# Tuning an antibody against a LuxR family regulator

The target is a regulatory LuxR family protein from Rubrivivax gelatinosus, or possibly one domain of it: MRAVAPRLETLSAREREVMAFVVAGHTSKEIARRLGISPLTVRKHRENLMRKLEVATTARLVALVGPRAGACG

The starting binder is an antibody Fv: VH: QVQLQESGPGLVKPSETLSLTCTVSGFSVSSYDWSWIRQPPGKGLEWIGYIDSSGSTDFHSPLKSRVTISVDTSKNQFSLKLSSVTAADTAVYYCAKQKRNKNSLFILRLGFDYWGQGTLVTVSS VL: DIQMTQSPSSLSASVGDRVTITCRASENIGGFLAWYQQKQGKAPKLLLYAADSLQDGVPSRFSGSGSGTDYTLTISSLQPEDFATYFCQHHLIPPPTFGQGTKLEIK

Here is the predicted structure of the unmutated complex.
Amino acid sequence: MRAVAPRLETLSAREREVMAFVVAGHTSKEIARRLGISPLTVRKHRENLMRKLEVATTARLVALVGPRAGACG
Amino acid sequence: QVQLQESGPGLVKPSETLSLTCTVSGFSVSSYDWSWIRQPPGKGLEWIGYIDSSGSTDFHSPLKSRVTISVDTSKNQFSLKLSSVTAADTAVYYCAKQKRNKNSLFILRLGFDYWGQGTLVTVSS
Amino acid sequence: DIQMTQSPSSLSASVGDRVTITCRASENIGGFLAWYQQKQGKAPKLLLYAADSLQDGVPSRFSGSGSGTDYTLTISSLQPEDFATYFCQHHLIPPPTFGQGTKLEIK
């Protein structure tokens, strides 16, 4: 899938961290506490990463990048 | 066949720089993420850092100021330098390949599927 | 860092036994967990990834389960070659961290 790999590589390190916690099932508040940043900052990172990956929902994000992604392909 | 092989000096003096090279065969070094992992004698495993296919690096934060990881695509190798070593840096050092998901919708880190045999580096006067 | 705690630290078992080793993460890792086998003097060998996915070439007597913070490695019928040290490792975010290990010995 040509477009997904380039979009993943444009994620910042913080966006990748937020993405990992979101797909593991953490809330924005939990992620904020974990990373020592504000929940508003987490929501911004979440919004940015979801826009970059062109997914509109957490369920789609999990399907795309969760631990089982590609296993059922 | 896939093989990773660490090479470098087994004895390093305190305050000097530990320098290791991993020679990769069976994969292009430019196509995957590669890590250095160490294991002090009789102890657990500690991830040191990685270099990804774009050349970007990240390191375990206590080591970050002392670690450099680099790649030489012409020799199909990647390398570790750890500066200002002390006795606490004595360990078996492994190079390892990051496993990726098979369906390339997204590149995920799935643990380490190939490891070198390991090389003991002793820090001693 | 996410801490990984294994139990037990060691156990003795006989060939043919069912063996269970557990791993607890300090926070929800969402199934981003790998298991390794390490024989003395050798590099670790990947057994399972994504909590329950079997690495190619690993015998089916190895299986994994768990979710959230609690994960289990099971060997359904222990073979002589299975006596080794086992490590869990999360692969959710850097740094990936390893459990302290579980040494499996012949009874």
């Amino acid at each position: 899938m040509r477009a997904v790999a380039p979009r993943l590589e444009t994620l910042s390190a913080r966006e990748r961290e937020v993405m990992a916690f979101v797909v593991a099932g953490h809330t924005s508040k939990e992620i904020a506490r974990r990373l020592g940043i504000s929940p508003l900052t987490v929501r911004k990172h979440r919004e940015n990463l979801m826009r970059k990956l062109e997914v509109a929902t957490t369920a789609r994000l999990v399907a795309l990048v969760g631990p089982r992604a590609g296993a059922c392909g | 066949q896939v093989q990773l092989q660490e090479s470098g000096p087994g004895l390093v003096k305190p305050s000097e720089t530990l320098s290791l090279t991993c020679t990769v065969s069976g994969f292009s070094v430019s196509s995957y993420d590669w890590s250095w992992i160490r294991q002090p004698p009789g102890k657990g495993l500690e991830w040191i850092g990685y270099i990804d296919s774009s050349g970007s690096t990240d390191f375990h934060s206590p080591l970050k100021s002392r670690v450099t990881i680099s790649v030489d695509t012409s020799k199909n190798q990647f390398s570790l330098k750890l500066s200002s070593v002390t006795a606490a840096d004595t360990a078996v050092y492994y190079c390892a390949k990051q496993k990726r998901n098979k369906n390339s919708l997204f590149i995920l880190r799935l643990g380490f599927d190939y490891w070198g045999q390991g090389t003991l580096v002793t820090v001693s006067s | 860092d996410i801490q990984m705690t294994q139990s037990p630290s060691s156990l003795s078992a006989s060939v043919g036994d069912r063996v269970t080793i557990t791993c607890r993460a300090s926070e929800n890792i969402g199934g981003f967990l790998a298991w390794y086998q390490q024989k003395q003097g050798k590099a670790p060998k990947l057994l399972l990834y994504a909590a329950d996915s079997l690495q190619d070439g690993v015998p089916s007597r190895f299986s994994g389960s768990g979710s959230g913070t609690d994960y289990t490695l099971t060997i359904s019928s222990l073979q002589p070659e299975d006596f080794a040290t086992y490590f869990c490792q999360h692969h959710l975010i850097p740094p990936p961290t390893f459990g302290q290990g579980t040494k499996l010995e012949i009874k």

The site includes target helix residues V4, L8, E9, R16, E17, M19, A20, F21, V23, A24, E30, R34, L64 and V65, along with a loop at G25 and H26 and the tail from G66 to G73. Numbering runs sequentially along each chain and follows no antibody scheme.

Every structure and binding outcome here is computed, not measured. Each mutant is built on the best design so far, the incumbent, and compared with it.

## Mutant 1: light-chain I29→Y

Would the light-chain I29→Y mutant bind better or worse than the starting design?

Prediction: Worse. This CDR-L1 mutation trades a branched aliphatic side chain for a larger aromatic one. Neither antibody can be placed reliably on the target, so contacts offer no explanation. The starting design remains the incumbent.

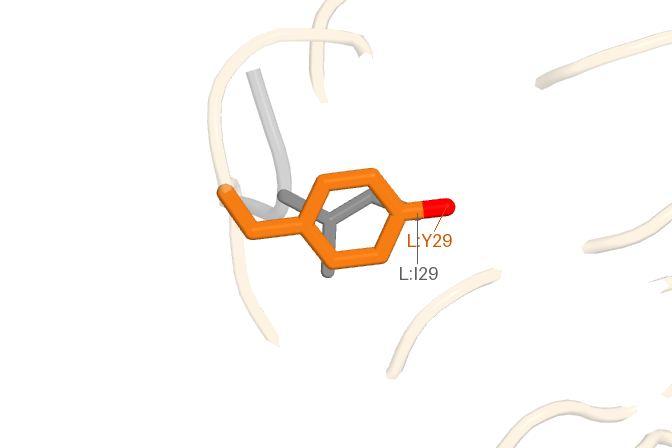
Light-chain I29→Y, with the old binder overlaid on the new pose, the old side chain gray and the new one orange; target residues, blue in close-ups, are too distant to be drawn. Throughout, dashed lines are the polar contacts of just the one model drawn; some don't hold up in repeat predictions, and the text doesn't count them.

## Mutant 2: light-chain G31→D

What binding outcome should we expect from light-chain G31→D?

Prediction: Likely improved. Where the incumbent has no dependable pose, the new CDR-L1 aspartate rests against target R68 and forms a salt bridge with it. Glycine has no side chain to offer, so the charge pair plausibly helps anchor the target's tail. The mutation is kept.

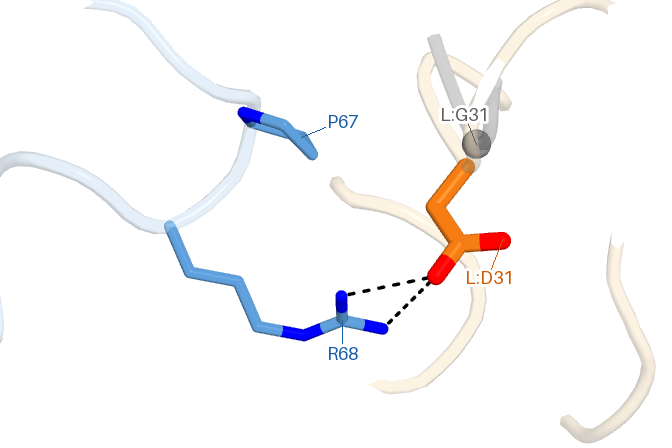
Light-chain G31→D with target P67 and R68.

## Mutant 3: light-chain N28→K

What is the effect of light-chain N28→K on binding?

Prediction: Positive. Both CDR-L1 residues lie against target H26 and hydrogen-bond to it through their backbone. Lysine exchanges asparagine's bond to the target A24 backbone for one to G25, and adds a salt bridge with target E30. Its reach and charge probably explain the gain. Heavy-chain N103 and L110 also pick up target V4 and P67, respectively. This becomes the incumbent.

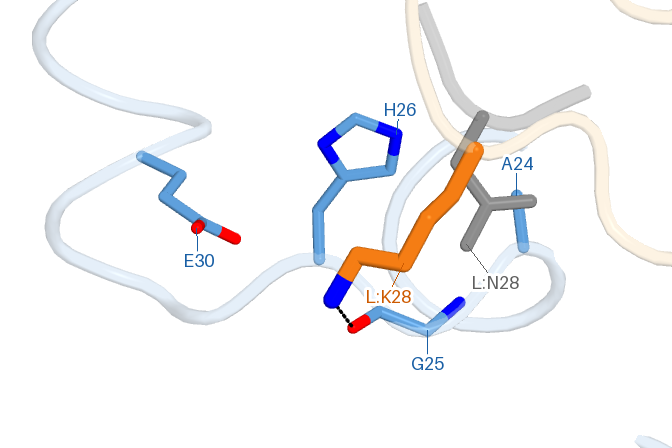
Light-chain N28→K with target A24, G25, H26 and E30.

## Mutant 4: light-chain G30→N

Would swapping the incumbent for the light-chain G30→N mutant improve our hit?

Prediction: No, a large setback. The CDR-L1 glycine only grazes target V23, A24 and P67. Asparagine bonds to the target V23 backbone and presses on A24, but heavy-chain L105 loses target L8. A side chain here may nudge the antibody out of its best fit, despite the new local contacts. Glycine stays.

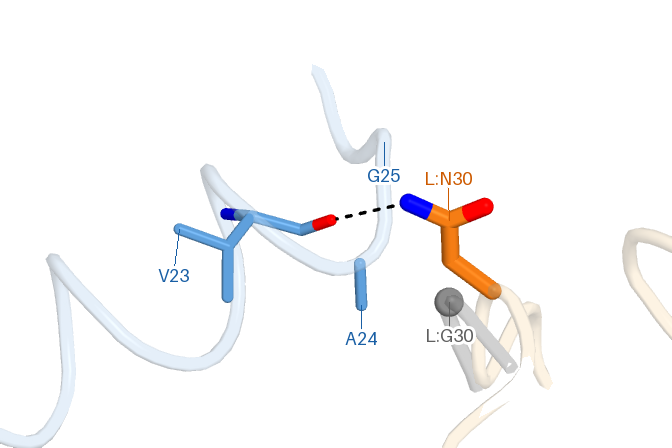
Light-chain G30→N with target V23, A24 and G25.

## Mutant 5: heavy-chain K99→L and light-chain I93→V

Do heavy-chain K99→L and light-chain I93→V make this a weaker binder?

Prediction: No, a stronger one. Heavy-chain position 99, in CDR-H3, has no consistent target contact before or after, and light-chain position 93, in CDR-L3, sits against target F21 either way. Heavy-chain L105 gains target A5. These contacts explain little, and neither mutation can be credited alone. Both carry forward.

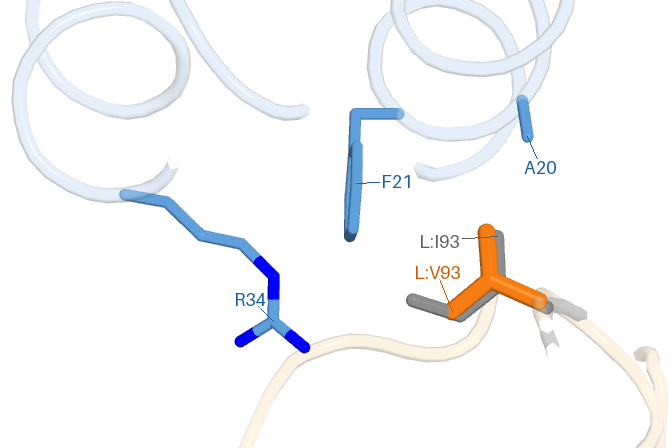
Light-chain I93→V with target A20, F21 and R34.

## Mutant 6: heavy-chain K102→R

Would the heavy-chain K102→R mutant bind better or worse than the incumbent?

Prediction: Neither; about the same. The CDR-H3 lysine brushes target G70, whereas arginine leans on target C72. Meanwhile, heavy-chain L105 lets go of target A5. The charge is conserved, and the gain and loss may cancel. The incumbent is unchanged.

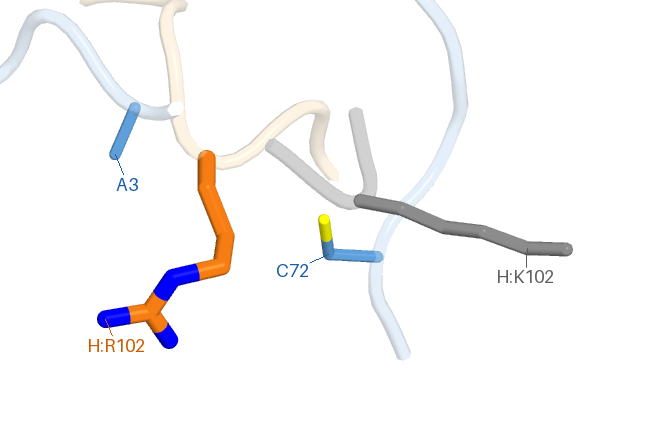
Heavy-chain K102→R with target A3 and C72, the old binder overlaid on the new pose.

## Mutant 7: heavy-chain K102→R, L105→I and R109→F, and light-chain H91→N

What should we expect from heavy-chain K102→R, L105→I and R109→F together with light-chain H91→N?

Prediction: Likely improved binding. In CDR-H3, heavy-chain R102 now settles on target G70, which lysine only brushes, and bonds with it backbone to backbone. Heavy-chain I105 meets target L8 and R16 in place of leucine's contact with A5. Heavy-chain position 109 and light-chain position 91 (CDR-L3) lack lasting target contacts in either form.

Elsewhere, heavy-chain K97 and N101 gain bonds to the backbone of target G73 and V65, respectively, and heavy-chain L99 reaches target A71. CDR-H3 appears to fit the tail more closely, though the credit belongs to the set. All four mutations are kept.

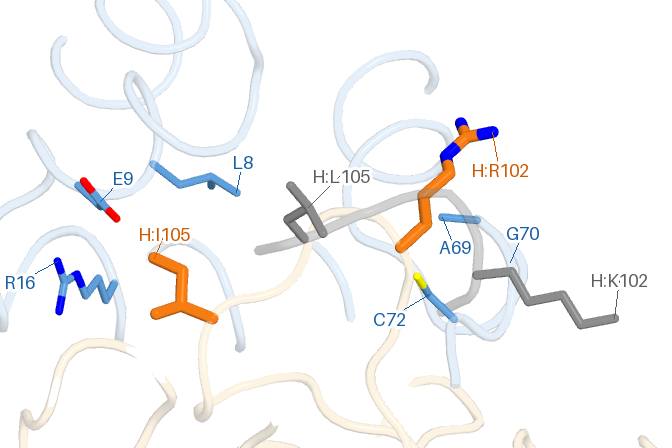
Heavy-chain L105→I and K102→R with target L8, E9, R16, A69, G70 and C72, the old binder overlaid on the new pose.

## Mutant 8: heavy-chain I107→R and light-chain D31→V

What is the effect of heavy-chain I107→R with light-chain D31→V on binding?

Prediction: Strongly negative. The CDR-H3 isoleucine lies against target R16, while arginine finds no stable partner, perhaps because like charges repel. The light-chain valine touches target P67 but gives up the R68 salt bridge. Heavy-chain F106 gains target L8 and V65, yet CDR-H3 loses contacts with target V4, G70 and G73. Either mutation could be responsible, and neither is kept.

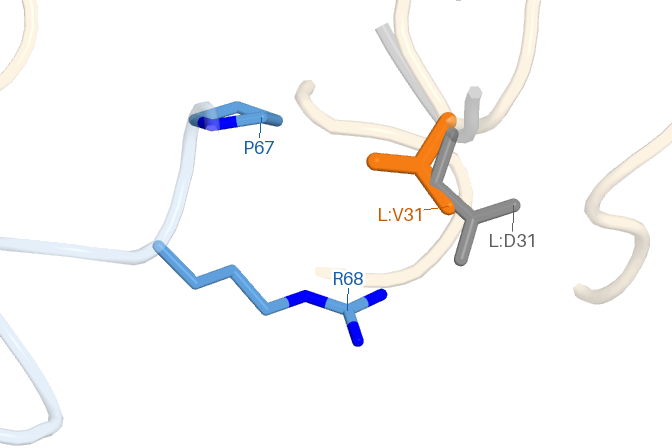
Light-chain D31→V with target P67 and R68.

## Mutant 9: heavy-chain R102→K, I107→G and G111→T, and light-chain G30→N

Would adopting heavy-chain R102→K, I107→G and G111→T with light-chain G30→N improve our hit?

Prediction: No, a major setback. Heavy-chain position 102 leaves target G70 and merely skims R2. Heavy-chain position 107 trades target R16 for faint contact with V65 through P67, and heavy-chain position 111 stays unengaged. Light-chain N30 again meets target V23 and A24.

The antibody shifts, gaining contacts through heavy-chain S104 and F106 but losing others along target A71 to G73. Light-chain G30→N is very costly alone, so it may explain much of this. The incumbent stands.

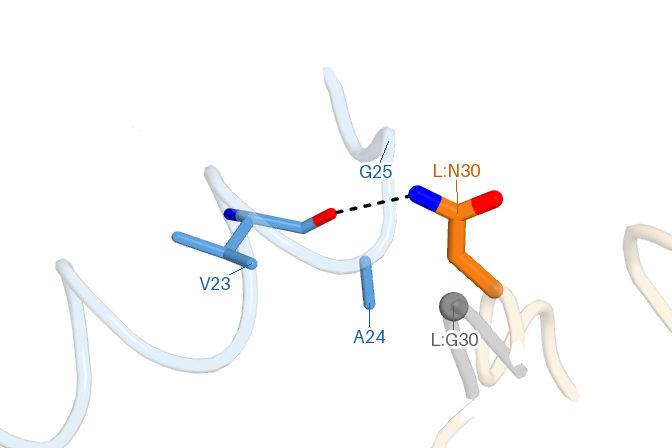
Light-chain G30→N with target V23, A24 and G25.

## Mutant 10: heavy-chain R100→T and light-chain K28→N

Do heavy-chain R100→T and light-chain K28→N make this a weaker binder?

Prediction: Yes, much weaker. The light-chain reversion removes the salt bridge with target E30, undoing an earlier gain. In CDR-H3, threonine still bonds to target G73 but lacks arginine's backbone pairing with C72. The pose moves, and although new contacts form, heavy-chain N101 loses its bonds to target V65 and G66. Both mutations may contribute, and both are dropped.

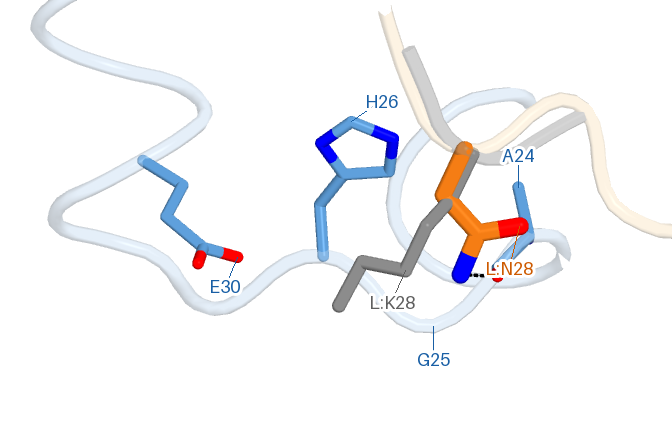
Light-chain K28→N with target A24, G25, H26 and E30.

## Mutant 11: heavy-chain D113→I and light-chain L92→K

Would a mutant with heavy-chain D113→I and light-chain L92→K bind better or worse?

Prediction: Far worse. In the incumbent, light-chain L92 of CDR-L3 covers target A20, F21 and A24, while heavy-chain D113 of CDR-H3 hardly reaches target G73. The mutant has no trustworthy pose. Placing a charge on that hydrophobic patch is a plausible cause, but the two mutations cannot be separated. Neither is kept.

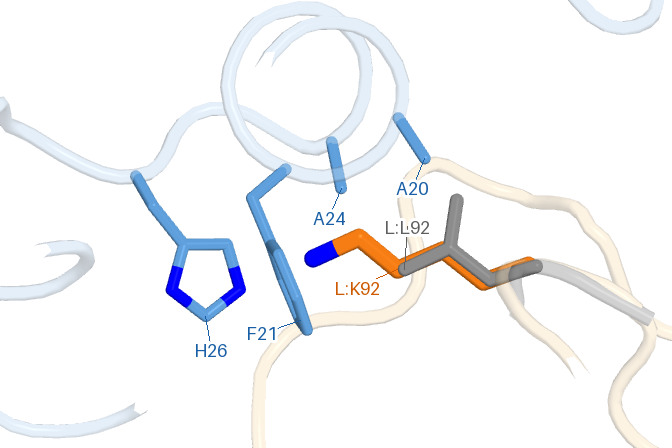
Light-chain L92→K, overlaid on the earlier design's pose, with target A20, F21, A24 and H26.

## Mutant 12: heavy-chain N101→S

What binding outcome should we expect from heavy-chain N101→S?

Prediction: Likely impaired. This CDR-H3 asparagine hydrogen-bonds to the backbone of target V65, G66 and G70. Serine holds only G70, presumably because its short hydroxyl side chain cannot span the groups that an amide can. Asparagine stays.

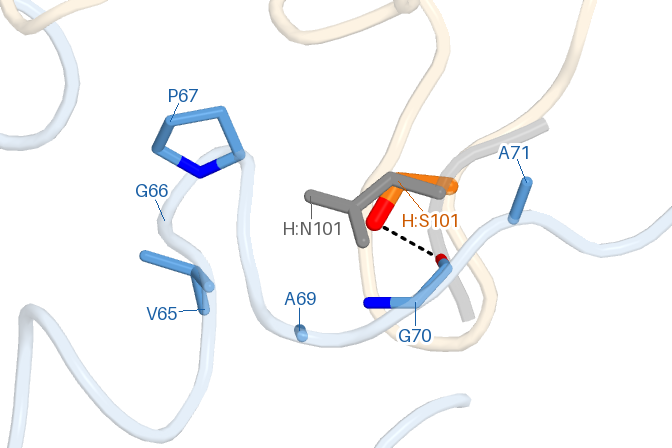
Heavy-chain N101→S with target V65, G66, P67, A69, G70 and A71.

## Mutant 13: heavy-chain R100→T and R102→K

How do heavy-chain R100→T and R102→K affect binding?

Prediction: Negatively. The arginines pair their backbones with target G70, C72 and G73, and neither replacement keeps a steady contact. The antibody repositions, with heavy-chain I105 and F106 finding target leucines while heavy-chain L99 and N101 lose contacts. Because the arginines bond through their backbone, their side chains may matter indirectly, by shaping the loop. The incumbent remains.

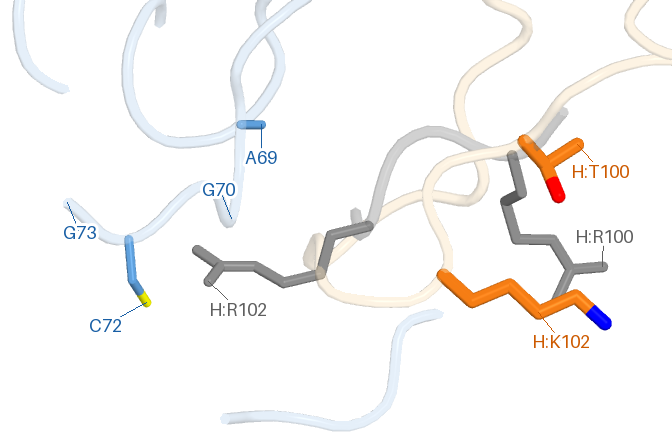
Heavy-chain R100→T and R102→K with target A69, G70, C72 and G73.

## Mutant 14: heavy-chain L110→F and light-chain F32→I

Would taking on heavy-chain L110→F and light-chain F32→I improve our hit?

Prediction: No, a severe setback. The CDR-H3 leucine sits on target P67 and A71, whereas phenylalanine scarcely meets P67. In CDR-L1, the aromatic ring covers target V23, G66 and P67, and isoleucine retains only P67. The pose changes and contacts with the end of the tail fall away. All these side chains are hydrophobic, which suggests that shape matters around this proline. Both mutations are discarded.

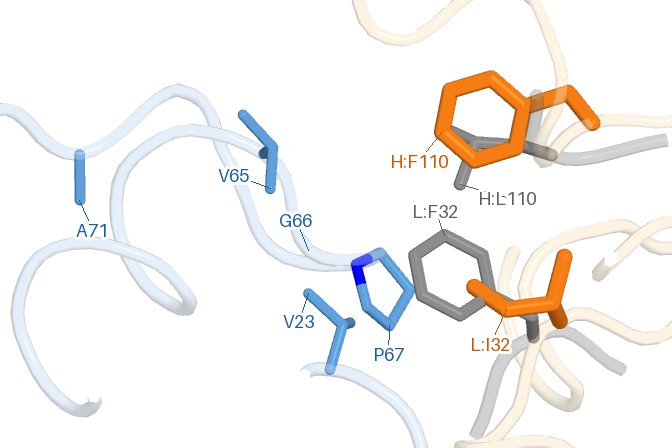
Light-chain F32→I and heavy-chain L110→F with target V23, V65, G66, P67 and A71.

## Mutant 15: heavy-chain N101→L

Does heavy-chain N101→L make this a weaker binder?

Prediction: Yes, weaker. Leucine resembles asparagine in size, but its side chain cannot hydrogen-bond. The bonds to target V65, G66 and G70 give way to a glancing contact with C72, and heavy-chain R102 and N103 lose packing too. Together with the serine result, this suggests a need for both reach and polarity. Asparagine is retained.

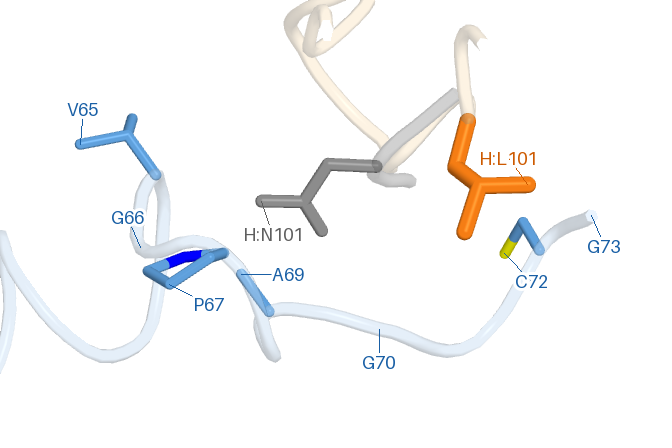
Heavy-chain N101→L with target V65, G66, P67, A69, G70, C72 and G73.

## Mutant 16: light-chain A51→I

Would the light-chain A51→I mutant bind better or worse than the incumbent?

Prediction: Far worse. Either CDR-L2 residue only just reaches target R68, so local contacts do not explain the drop. Farther away, contacts appear with target P67 and A69, while heavy-chain K97, L99 and R100 lose contacts along target A71 to G73. The added bulk may displace the tail indirectly. Alanine stays.

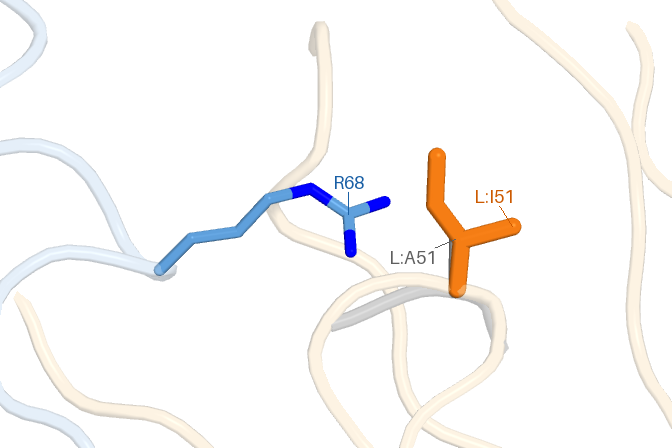
Light-chain A51→I with target R68.

## The final design

The best design overall is mutant 7, which has a confidently modelled interface and is predicted to bind far better than the start. It carries heavy-chain K99→L, K102→R, L105→I and R109→F, and light-chain N28→K, G31→D, H91→N and I93→V.

Its sequence is: VH: QVQLQESGPGLVKPSETLSLTCTVSGFSVSSYDWSWIRQPPGKGLEWIGYIDSSGSTDFHSPLKSRVTISVDTSKNQFSLKLSSVTAADTAVYYCAKQLRNRNSIFILFLGFDYWGQGTLVTVSS VL: DIQMTQSPSSLSASVGDRVTITCRASEKIGDFLAWYQQKQGKAPKLLLYAADSLQDGVPSRFSGSGSGTDYTLTISSLQPEDFATYFCQHNLVPPPTFGQGTKLEIK

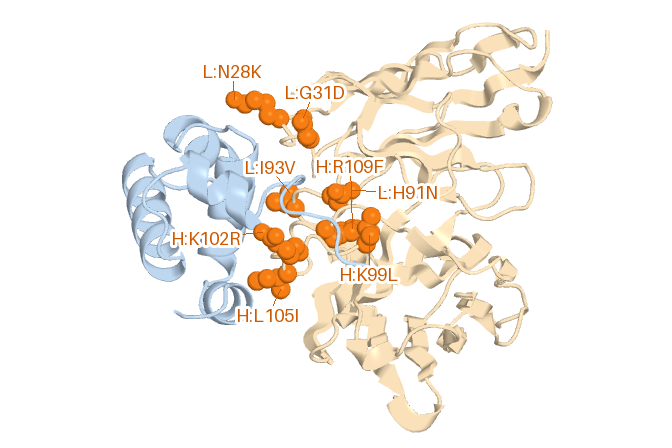
The final complex, with the target pale blue, the binder pale orange and side chains that differ from the start as orange spheres.

## What this target wants

The predictions favor complementary charges in CDR-L1: an acid at light-chain 31 for target R68, and a long basic side chain at light-chain 28 for target E30. Each helps as a single mutation. Light-chain E27 and D52, though untested, add modelled salt bridges to target R34 and R68.

They also favor well-fitted hydrophobic side chains: light-chain L92 and V93 around target F21, light-chain F32 and heavy-chain L110 around target P67, and heavy-chain I105 and I107 beside target R16. This evidence comes from combined mutations, so individual roles are less certain.

Along the target's tail, the preference is for hydrogen bonds to the backbone, made by an amide-bearing residue at heavy-chain 101 and the main chain of flanking heavy-chain R100 and R102.

The predictions argue against added bulk at light-chain G30 or A51 and, more tentatively, against positive charge at light-chain 92 or heavy-chain 107. New contacts elsewhere do not appear to compensate for loosening CDR-H3's hold on the tail.